Designing a minibinder against an HPF/RaiA family protein

The target is an HPF/RaiA family ribosome-associated protein from a Candidatus Woesearchaeota archaeon. The site lies mostly on its beta strands and neighboring loops, where polar and charged side chains surround a few hydrophobic ones.

Target sequence: MDTIQYVGTDKLSADELTVAKAVCSSYYGKLEREVKKITQLIVHIKPQSKGGNRKRYQVIARLHTPRKIFESDVLEWDLSKAVHTALEDIKKEIQHRCHTDGNKC

The starting binder, an 82-residue minibinder: SLAEARRRAREFFERNVRPALESGEARRVRGYLYDELPGGGTRQYQLEATAADLDSFLDRVLDRLPNFEYVAFRLEEDEDDD

This is the structural model for those sequences.
């Protein structure tokens, strides 16, 4: 899916990247239903080593649409949850701004 | 790598941006060059083009890409009345 751009994935294992892509692909349809058109979805994943074997993930998502850009920034210990929450936050922003304004999507 | 980032940007441009501008589906493209700062916040640089200057636009995007983490695009359509 060439409308989703993954950034920072050089620091992810192959398994981690597979998880991130699966979550994004699964959620993409939900975002499509909230706007008329998507130009590009950017998922920027920044893993953070936290001593020992612990790793935490910052996920910044940006949804570029013809009318607006929607953004989220999430920090979680679980990659799948981080990606899902980032996309869910974007969906909530769309619903808030577009449903109440009517002219922004 | 930078070579891979440039290849992906060019590929997206040729598959999605150029056709939309040449067909008139979109009237303007805006490029967003992003760099996420370690302490938080985002550095960005924006540039834009219409159908008449797409080659120049792509060159300018690719020339600046080494100074940023990535580029993303927005295809703007006709202005809605509101």
């Amino acid at each position: 899916m060439d409308t989703i751009q993954y950034v920072g994935t050089d620091k992810l294992s192959a398994d981690e990247l597979t998880v991130a892509k699966a979550v994004c692909s699964s959620y993409y349809g939900k975002l499509e239903r909230e706007v008329k058109k998507i130009t590009q979805l950017i998922v920027h994943i920044k893993p953070q080593s936290k001593g020992g074997n612990r790793k935490r993930y910052q996920v910044i998502a940006r949804l570029h649409t013809p009318r607006k850009i929607f953004e989220s920034d999430v920090l979680e210990w679980d990659l799948s949850k981080a990606v899902h929450t980032a996309l869910e936050d974007i969906k909530k922003e769309i619903q808030h701004r577009c449903h109440t304004d009517g002219n922004k999507c | 790598s930078l070579a891979e980032a440039r290849r992906r940007a060019r590929e997206f441009f040729e598959r999605n941006v150029r056709p939309a501008l040449e067909s008139g589906e979109a009237r303007r493209v805006r490029g967003y060059l992003y760099d996420e700062l370690p302490g938080g916040g985002t550095r960005q640089y924006q540039l834009e083009a219409t159908a008449a200057d797409l080659d120049s636009f792509l060159d300018r995007v690719l020339d600046r890409l080494p100074n940023f983490e990535y580029v993303a695009f927005r295809l703007e359509e006709d202005e809605d009345d509101d």

Every structure and outcome here is a computer prediction, and none has been measured in a laboratory. All replacements are in the binder, and each mutant is built on and compared with the working design, the best one so far.

What happens when glutamate 36 goes to aspartate and leucine 37 to tyrosine? The pair is predicted to be beneficial. On the binder's first strand, Asp36 keeps glutamate's salt bridge to the target's Arg62 and its contact with Ile60, while adding hydrogen bonds involving the target's His44 and Lys46. Tyr37, like the leucine, only grazes the target. The shorter acid plausibly fits this basic patch better, though its effect is not isolated. Both replacements enter the working design.

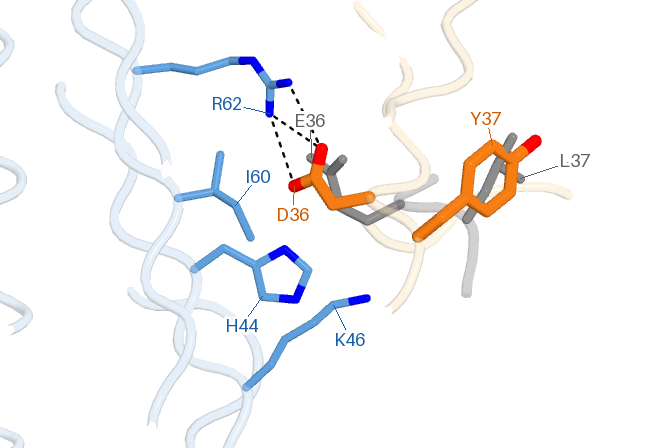
Glutamate 36 to aspartate and leucine 37 to tyrosine near the target's His44, Lys46, Ile60 and Arg62, with old side chains gray, new ones orange and target residues blue. Here and below, any dashes link polar atoms that lie close in one sampled model; only those that persist from model to model count as bonds in the text.

What about asparagine 16 to leucine, alanine 72 to serine, arginine 74 to asparagine and glutamate 79 to aspartate? The set is predicted to be strongly deleterious. Leu16, in the helix, cannot make asparagine's hydrogen bond to the target's Asp2. On the third strand, Ser72 and Asn74 both contact the target's His64, but binder residues Tyr34 and Phe73 lose their hydrogen bonds to it, perhaps a poor exchange.

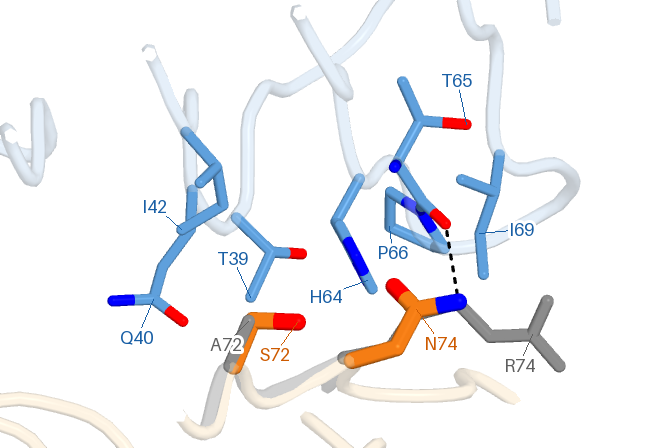
Arginine 74 to asparagine and alanine 72 to serine, with the target's Ile42, His64 and Thr65.

How does the binder respond to arginine 8 to leucine, aspartate 36 to phenylalanine, glutamate 69 to threonine and phenylalanine 73 to leucine? The prediction is strongly deleterious, with no reliable binding geometry. Arg8 had hydrogen bonded to the target's Gln5, and the two acids had paired with its Arg62 and Lys46. Stripping these polar partners together may be too much.

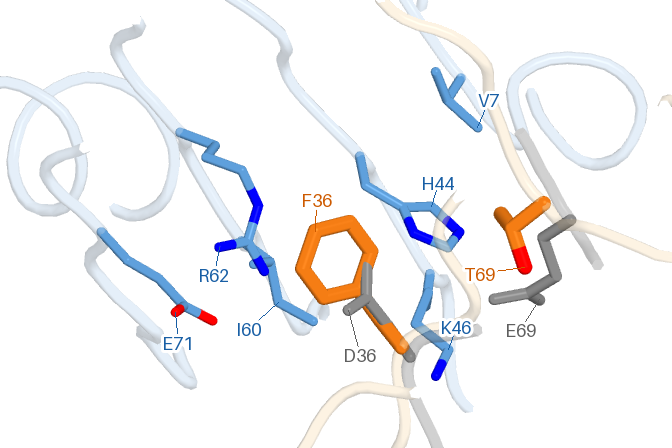
Aspartate 36 to phenylalanine and glutamate 69 to threonine, with the target's His44, Lys46 and Arg62.

What follows from tyrosine 34 to phenylalanine and leucine 75 to phenylalanine? This mutant is predicted to be highly deleterious, and its placement is uncertain. Tyr34 had hydrogen bonded to the target's His64, and phenylalanine lacks its hydroxyl. Leu75 had rested against the target's Thr39, where a ring may fit poorly. Either could be responsible.

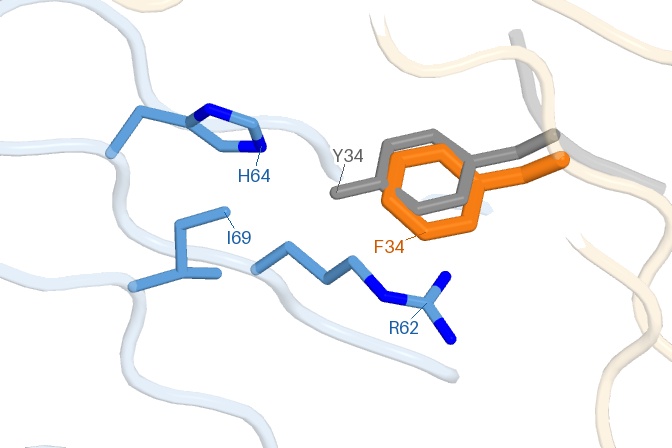
Tyrosine 34 to phenylalanine beside the target's Arg62, His64 and Ile69.

What is the effect of tyrosine 32 to valine, arginine 74 to isoleucine, glutamate 76 to tryptophan and glutamate 77 to valine? It is predicted to be severely deleterious, and no dependable complex emerges. Tyr32 had covered the target's His64 and Ile69, Arg74 had lain along its Thr65 and Pro66, and Glu77 had paired with its Lys37. Hydrophobic substitutes probably suit this largely polar edge badly.

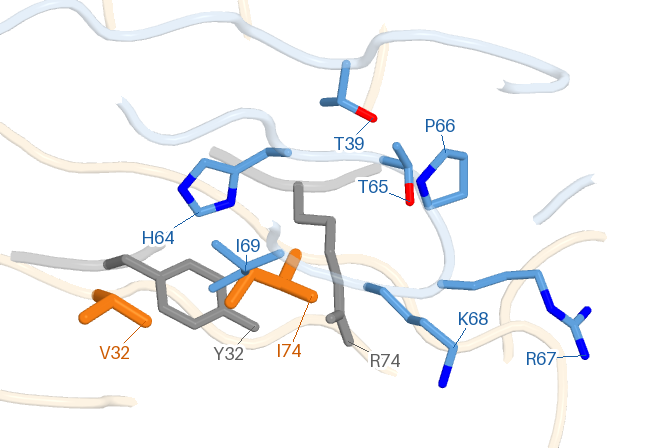
Arginine 74 to isoleucine and tyrosine 32 to valine, with the target's His64, Thr65, Pro66 and Ile69.

What comes of phenylalanine 12 to tryptophan, aspartate 36 to glutamate, tyrosine 70 to asparagine and glutamate 79 to lysine? Together they are predicted to be strongly deleterious, leaving the binding mode unresolved. Glu36 was tolerated in the starting design, so Asn70 is a likelier suspect. It lacks the ring that lay on the target's Val7, Ile42 and His44 and the reach that allowed a hydrogen bond to Arg62.

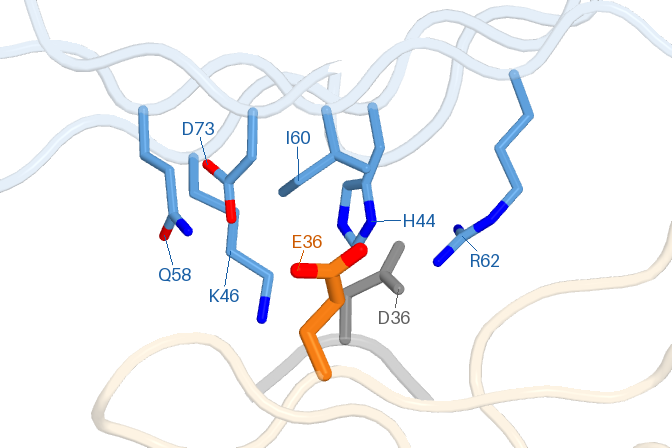
Aspartate 36 to glutamate, overlaid on the earlier design's pose, near the target's His44, Lys46 and Arg62.

How do arginine 15 to glutamate and alanine 72 to methionine fare? They are predicted to be very deleterious. Alanine had touched only the target's Ile42, whereas methionine spreads across its Gln40, Leu41, Arg62 and His64 too. However, the binder's Val71 and Leu75 lose backbone hydrogen bonds to the target's Gln5 and Thr39, suggesting that bulk wedges the strands apart. Glu15 may also be repelled by the target's Asp2.

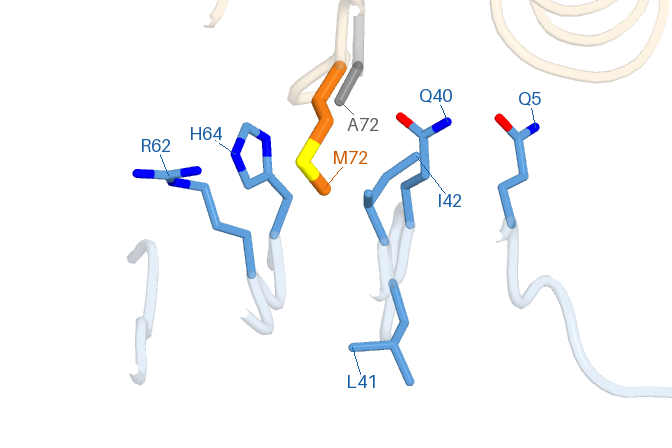
Alanine 72 to methionine among the target's Gln40, Ile42, Arg62 and His64.

Suppose aspartate 36 goes to tryptophan, leucine 75 to methionine, glutamate 76 to proline and glutamate 77 to aspartate: what then? The result is predicted to be strongly deleterious. Trp36 lies against the target's His44, Lys46, Gln58 and Ile60 but forfeits the Arg62 salt bridge, and Met75 loses the backbone bond to the target's Thr39. Asp77 trades the target's Lys37 for Arg67, which apparently does not compensate.

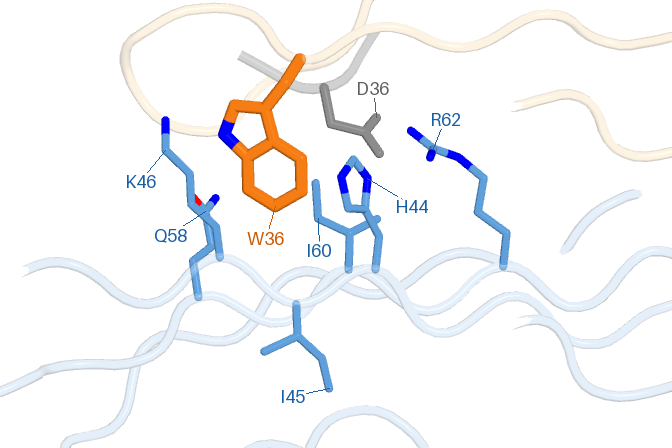
Aspartate 36 to tryptophan, with the target's His44, Lys46, Gln58, Ile60 and Arg62.

What results from phenylalanine 12 to glutamine, tyrosine 37 to leucine, glutamate 69 to isoleucine and arginine 74 to leucine? A large deleterious effect is predicted, and the binder cannot be placed reliably. The old side chains had met the target's Gln40 (position 12), Lys46 (position 69) and Thr65 and Pro66 (position 74), so the damage may be spread out.

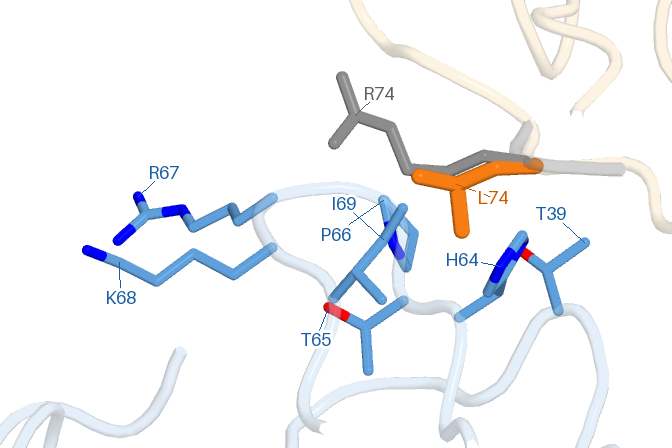
Arginine 74 to leucine, overlaid on the earlier design's pose, by the target's Thr65 and Pro66.

How does a mutant with glycine 40 to asparagine, phenylalanine 73 to threonine, arginine 74 to tyrosine and leucine 75 to threonine compare? It is predicted to be severely deleterious, without a trustworthy docked structure. Phe73 and Leu75 had made backbone bonds to the target's Gln40, His64 and Thr39. Threonine can make such bonds too, so the smaller side chains may fail to hold the third strand in position.

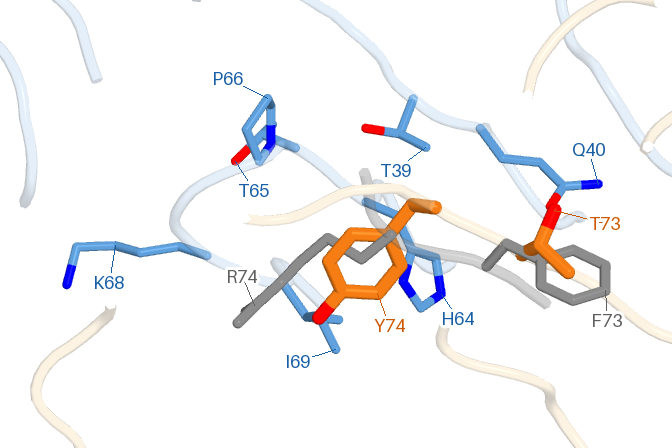
Arginine 74 to tyrosine and phenylalanine 73 to threonine, with the target's Gln40, His64 and Thr65.

What about tyrosine 37 to threonine with arginine 74 to leucine? These are predicted to be strongly deleterious, and the complex is again ill defined. Tyr37 had made only glancing contact, so suspicion falls on leucine, which offers no polar group to the target's surface around Thr65. A structural role for Tyr37 remains possible.

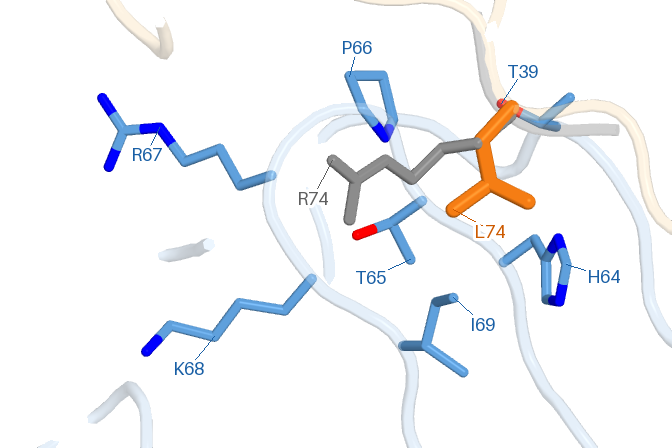
Arginine 74 to leucine, overlaid on the earlier design's pose, near the target's Thr65, Pro66 and Ile69.

What happens with arginine 8 to glutamine, phenylalanine 73 to tryptophan, arginine 74 to glutamine and glutamate 76 to lysine? The combination is predicted to be beneficial. Arg8 had hydrogen bonded to the target's Gln5, while Gln8 leans on that residue and bonds to the backbone of Tyr6. Gln74 gives up contact with the target's Pro66, bonds to the Thr65 backbone and touches Ile69. Trp73 preserves the backbone bonds, and Lys76 stays peripheral. Amides suit exposed backbone groups, which may explain the gain, but credit cannot be divided. All four join the working design.

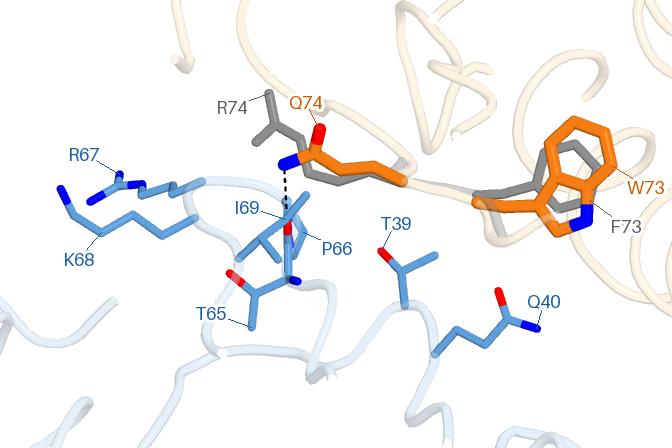
Arginine 74 to glutamine and phenylalanine 73 to tryptophan, with the target's Gln40, Thr65 and Ile69.

What do asparagine 16 to aspartate, tyrosine 34 to asparagine, glutamate 69 to methionine and glutamine 74 to methionine do? They are predicted to be highly deleterious, yielding no credible arrangement. Asn34 has no ring to lay on the target's Arg62 and His64, and Met74 cannot donate a side-chain hydrogen bond to its Thr65. Asp16 also brings like charge toward the target's Asp2.

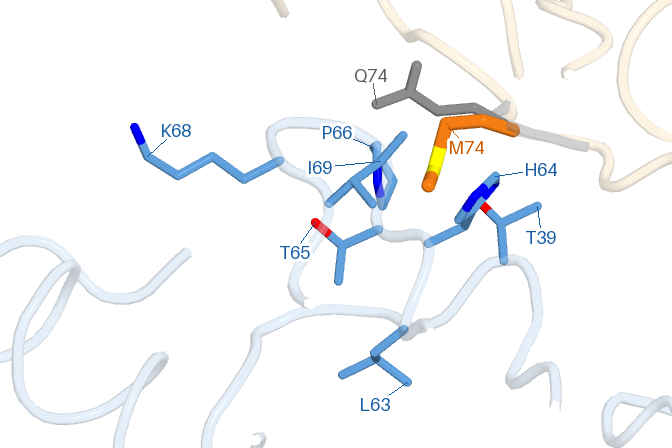
Glutamine 74 to methionine, overlaid on the earlier design's pose, beside the target's Thr65 and Ile69.

Where do serine 1 to glycine and glutamate 69 to aspartate lead? They are predicted to be neutral, and the working design stays. Position 1 hardly reaches the target either way. Asp69 touches the target's His44 instead of pairing with Lys46, and the binder's Val71 loses its backbone bond to the target's Gln5. Neither bond seems indispensable by itself.

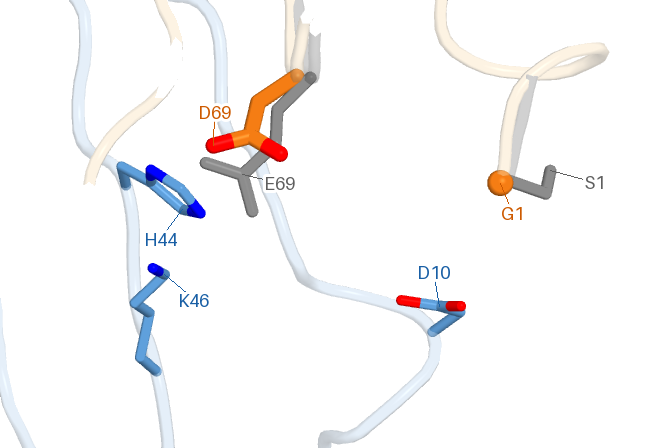
Glutamate 69 to aspartate and serine 1 to glycine, with the target's Asp10, His44 and Lys46.

How do arginine 15 to histidine and aspartate 36 to tryptophan compare? The pair is predicted to be deleterious. His15 has less contact with the target's Asp2 than arginine had. Trp36 rests on the target's His44, Lys46 and Ile60 without aspartate's hydrogen bonds or salt bridge, again suggesting that this patch favors charge over bulk.

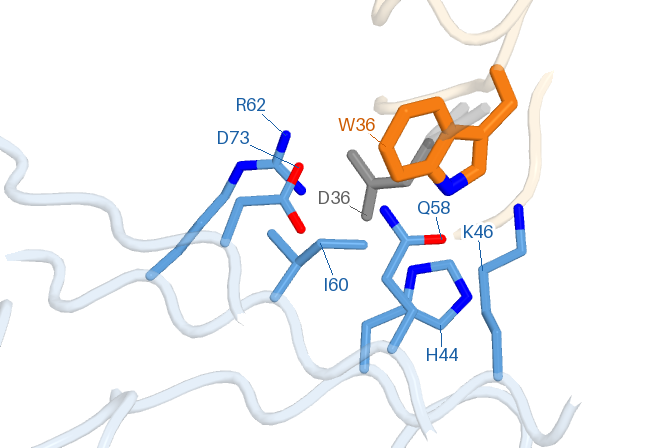
Aspartate 36 to tryptophan against the target's His44, Lys46, Ile60 and Arg62.

What follows from phenylalanine 12 to leucine, proline 38 to lysine, tryptophan 73 to leucine and aspartate 78 to glycine? A deleterious effect is predicted. Leu12 largely gives up the ring's contact with the target's Thr3 and Gln40, and Leu73 loses the backbone bonds to its Gln40 and His64. The loop positions 38 and 78 had little contact, so the missing aromatics are the likelier cause.

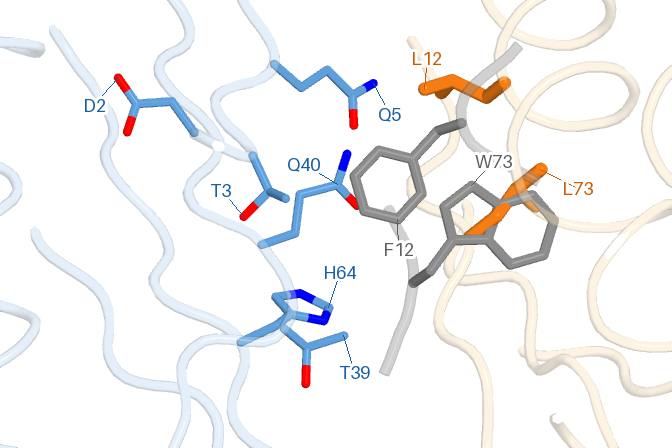
Phenylalanine 12 to leucine and tryptophan 73 to leucine, with the target's Thr3, Gln40 and His64.

What is the effect of alanine 72 to valine and lysine 76 to arginine? This mutant is predicted to be deleterious. Arg76 remains marginal, like the lysine. Val72 adds the target's Gln40 and His64 to alanine's Ile42 contact, but binder residues Val71 and Tyr37 lose backbone bonds to the target's Gln5 and Gln58. Even modest bulk may crowd this spot.

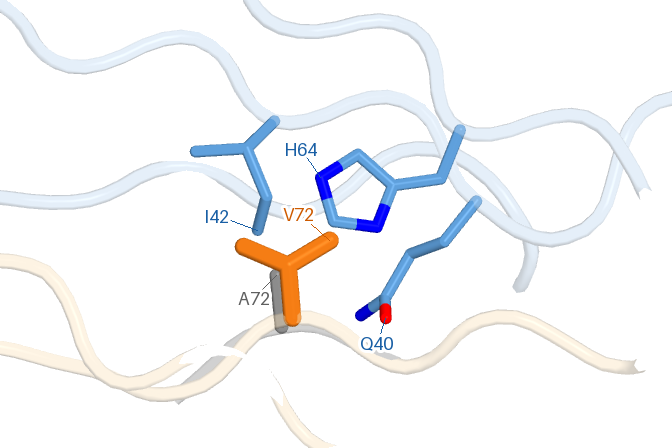
Alanine 72 to valine among the target's Gln40, Ile42 and His64.

What comes of phenylalanine 12 to alanine, glutamate 25 to glutamine, glutamate 69 to threonine and aspartate 82 to asparagine? The four are predicted to be deleterious. Ala12 loses the target's Thr3 and only skims its Gln40, while Gln25 and Thr69 give up salt bridges to its Lys37 and Lys46. Losing a ring and several acids probably adds up.

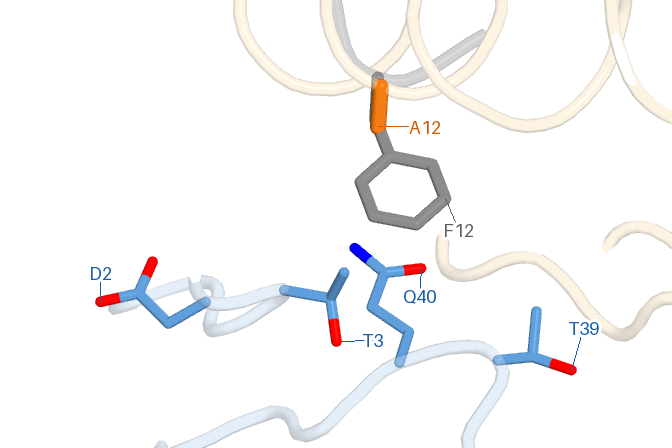
Phenylalanine 12 to alanine near the target's Thr3 and Gln40.

How do asparagine 16 to phenylalanine, tyrosine 32 to aspartate, glutamate 69 to aspartate and glutamate 77 to serine fare? The prediction is deleterious. Phe16 gains the target's Thr3, but Asp32 no longer covers its Ile69, Ser77 leaves its Lys37 and Pro66, and backbone bonds to its Gln5 and Thr39 disappear. Asp69 appeared in a neutral mutant, so the other replacements are more suspect.

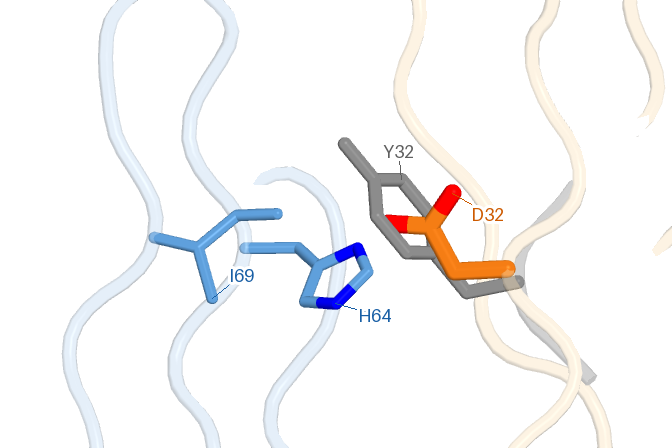
Tyrosine 32 to aspartate beside the target's His64 and Ile69.

The best design overall carries Gln8, Asp36, Tyr37, Trp73, Gln74 and Lys76. It is predicted to be far better than the starting binder, with a confidently modelled interface.

Final sequence: SLAEARRQAREFFERNVRPALESGEARRVRGYLYDDYPGGGTRQYQLEATAADLDSFLDRVLDRLPNFEYVAWQLKEDEDDD

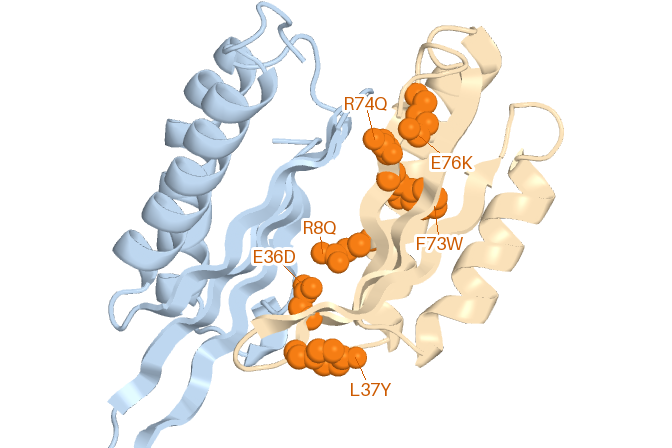
The final complex, with the target pale blue, the binder pale orange and side chains that differ from the start as orange spheres.

Because replacements came in groups, lessons about single positions are inferences. The predictions favor a binder whose third strand makes backbone hydrogen bonds from positions 71, 73 and 75 to the target's Gln5, Gln40, His64 and Thr39. Along that strand they favor tyrosine at 70 over the target's Val7, Ile42 and His44, a small alanine at 72, an aromatic at 73, glutamine at 74 to meet the target's Thr65 backbone, and leucine at 75.

Elsewhere on the binder, they favor aspartate at 36 for the target's His44, Lys46 and Arg62, tyrosines at 32 and 34 around its His64, phenylalanine at 12 against its Thr3 and Gln40, and glutamine at 8 near its Tyr6 backbone. Glutamates at 25 and 77 suit the target's Lys37, while position 69 appears to accept either acid. The predictions argue against bulk at 72, aromatics at 36, hydrophobic residues at 74, and added contact that comes at the expense of the backbone pairing.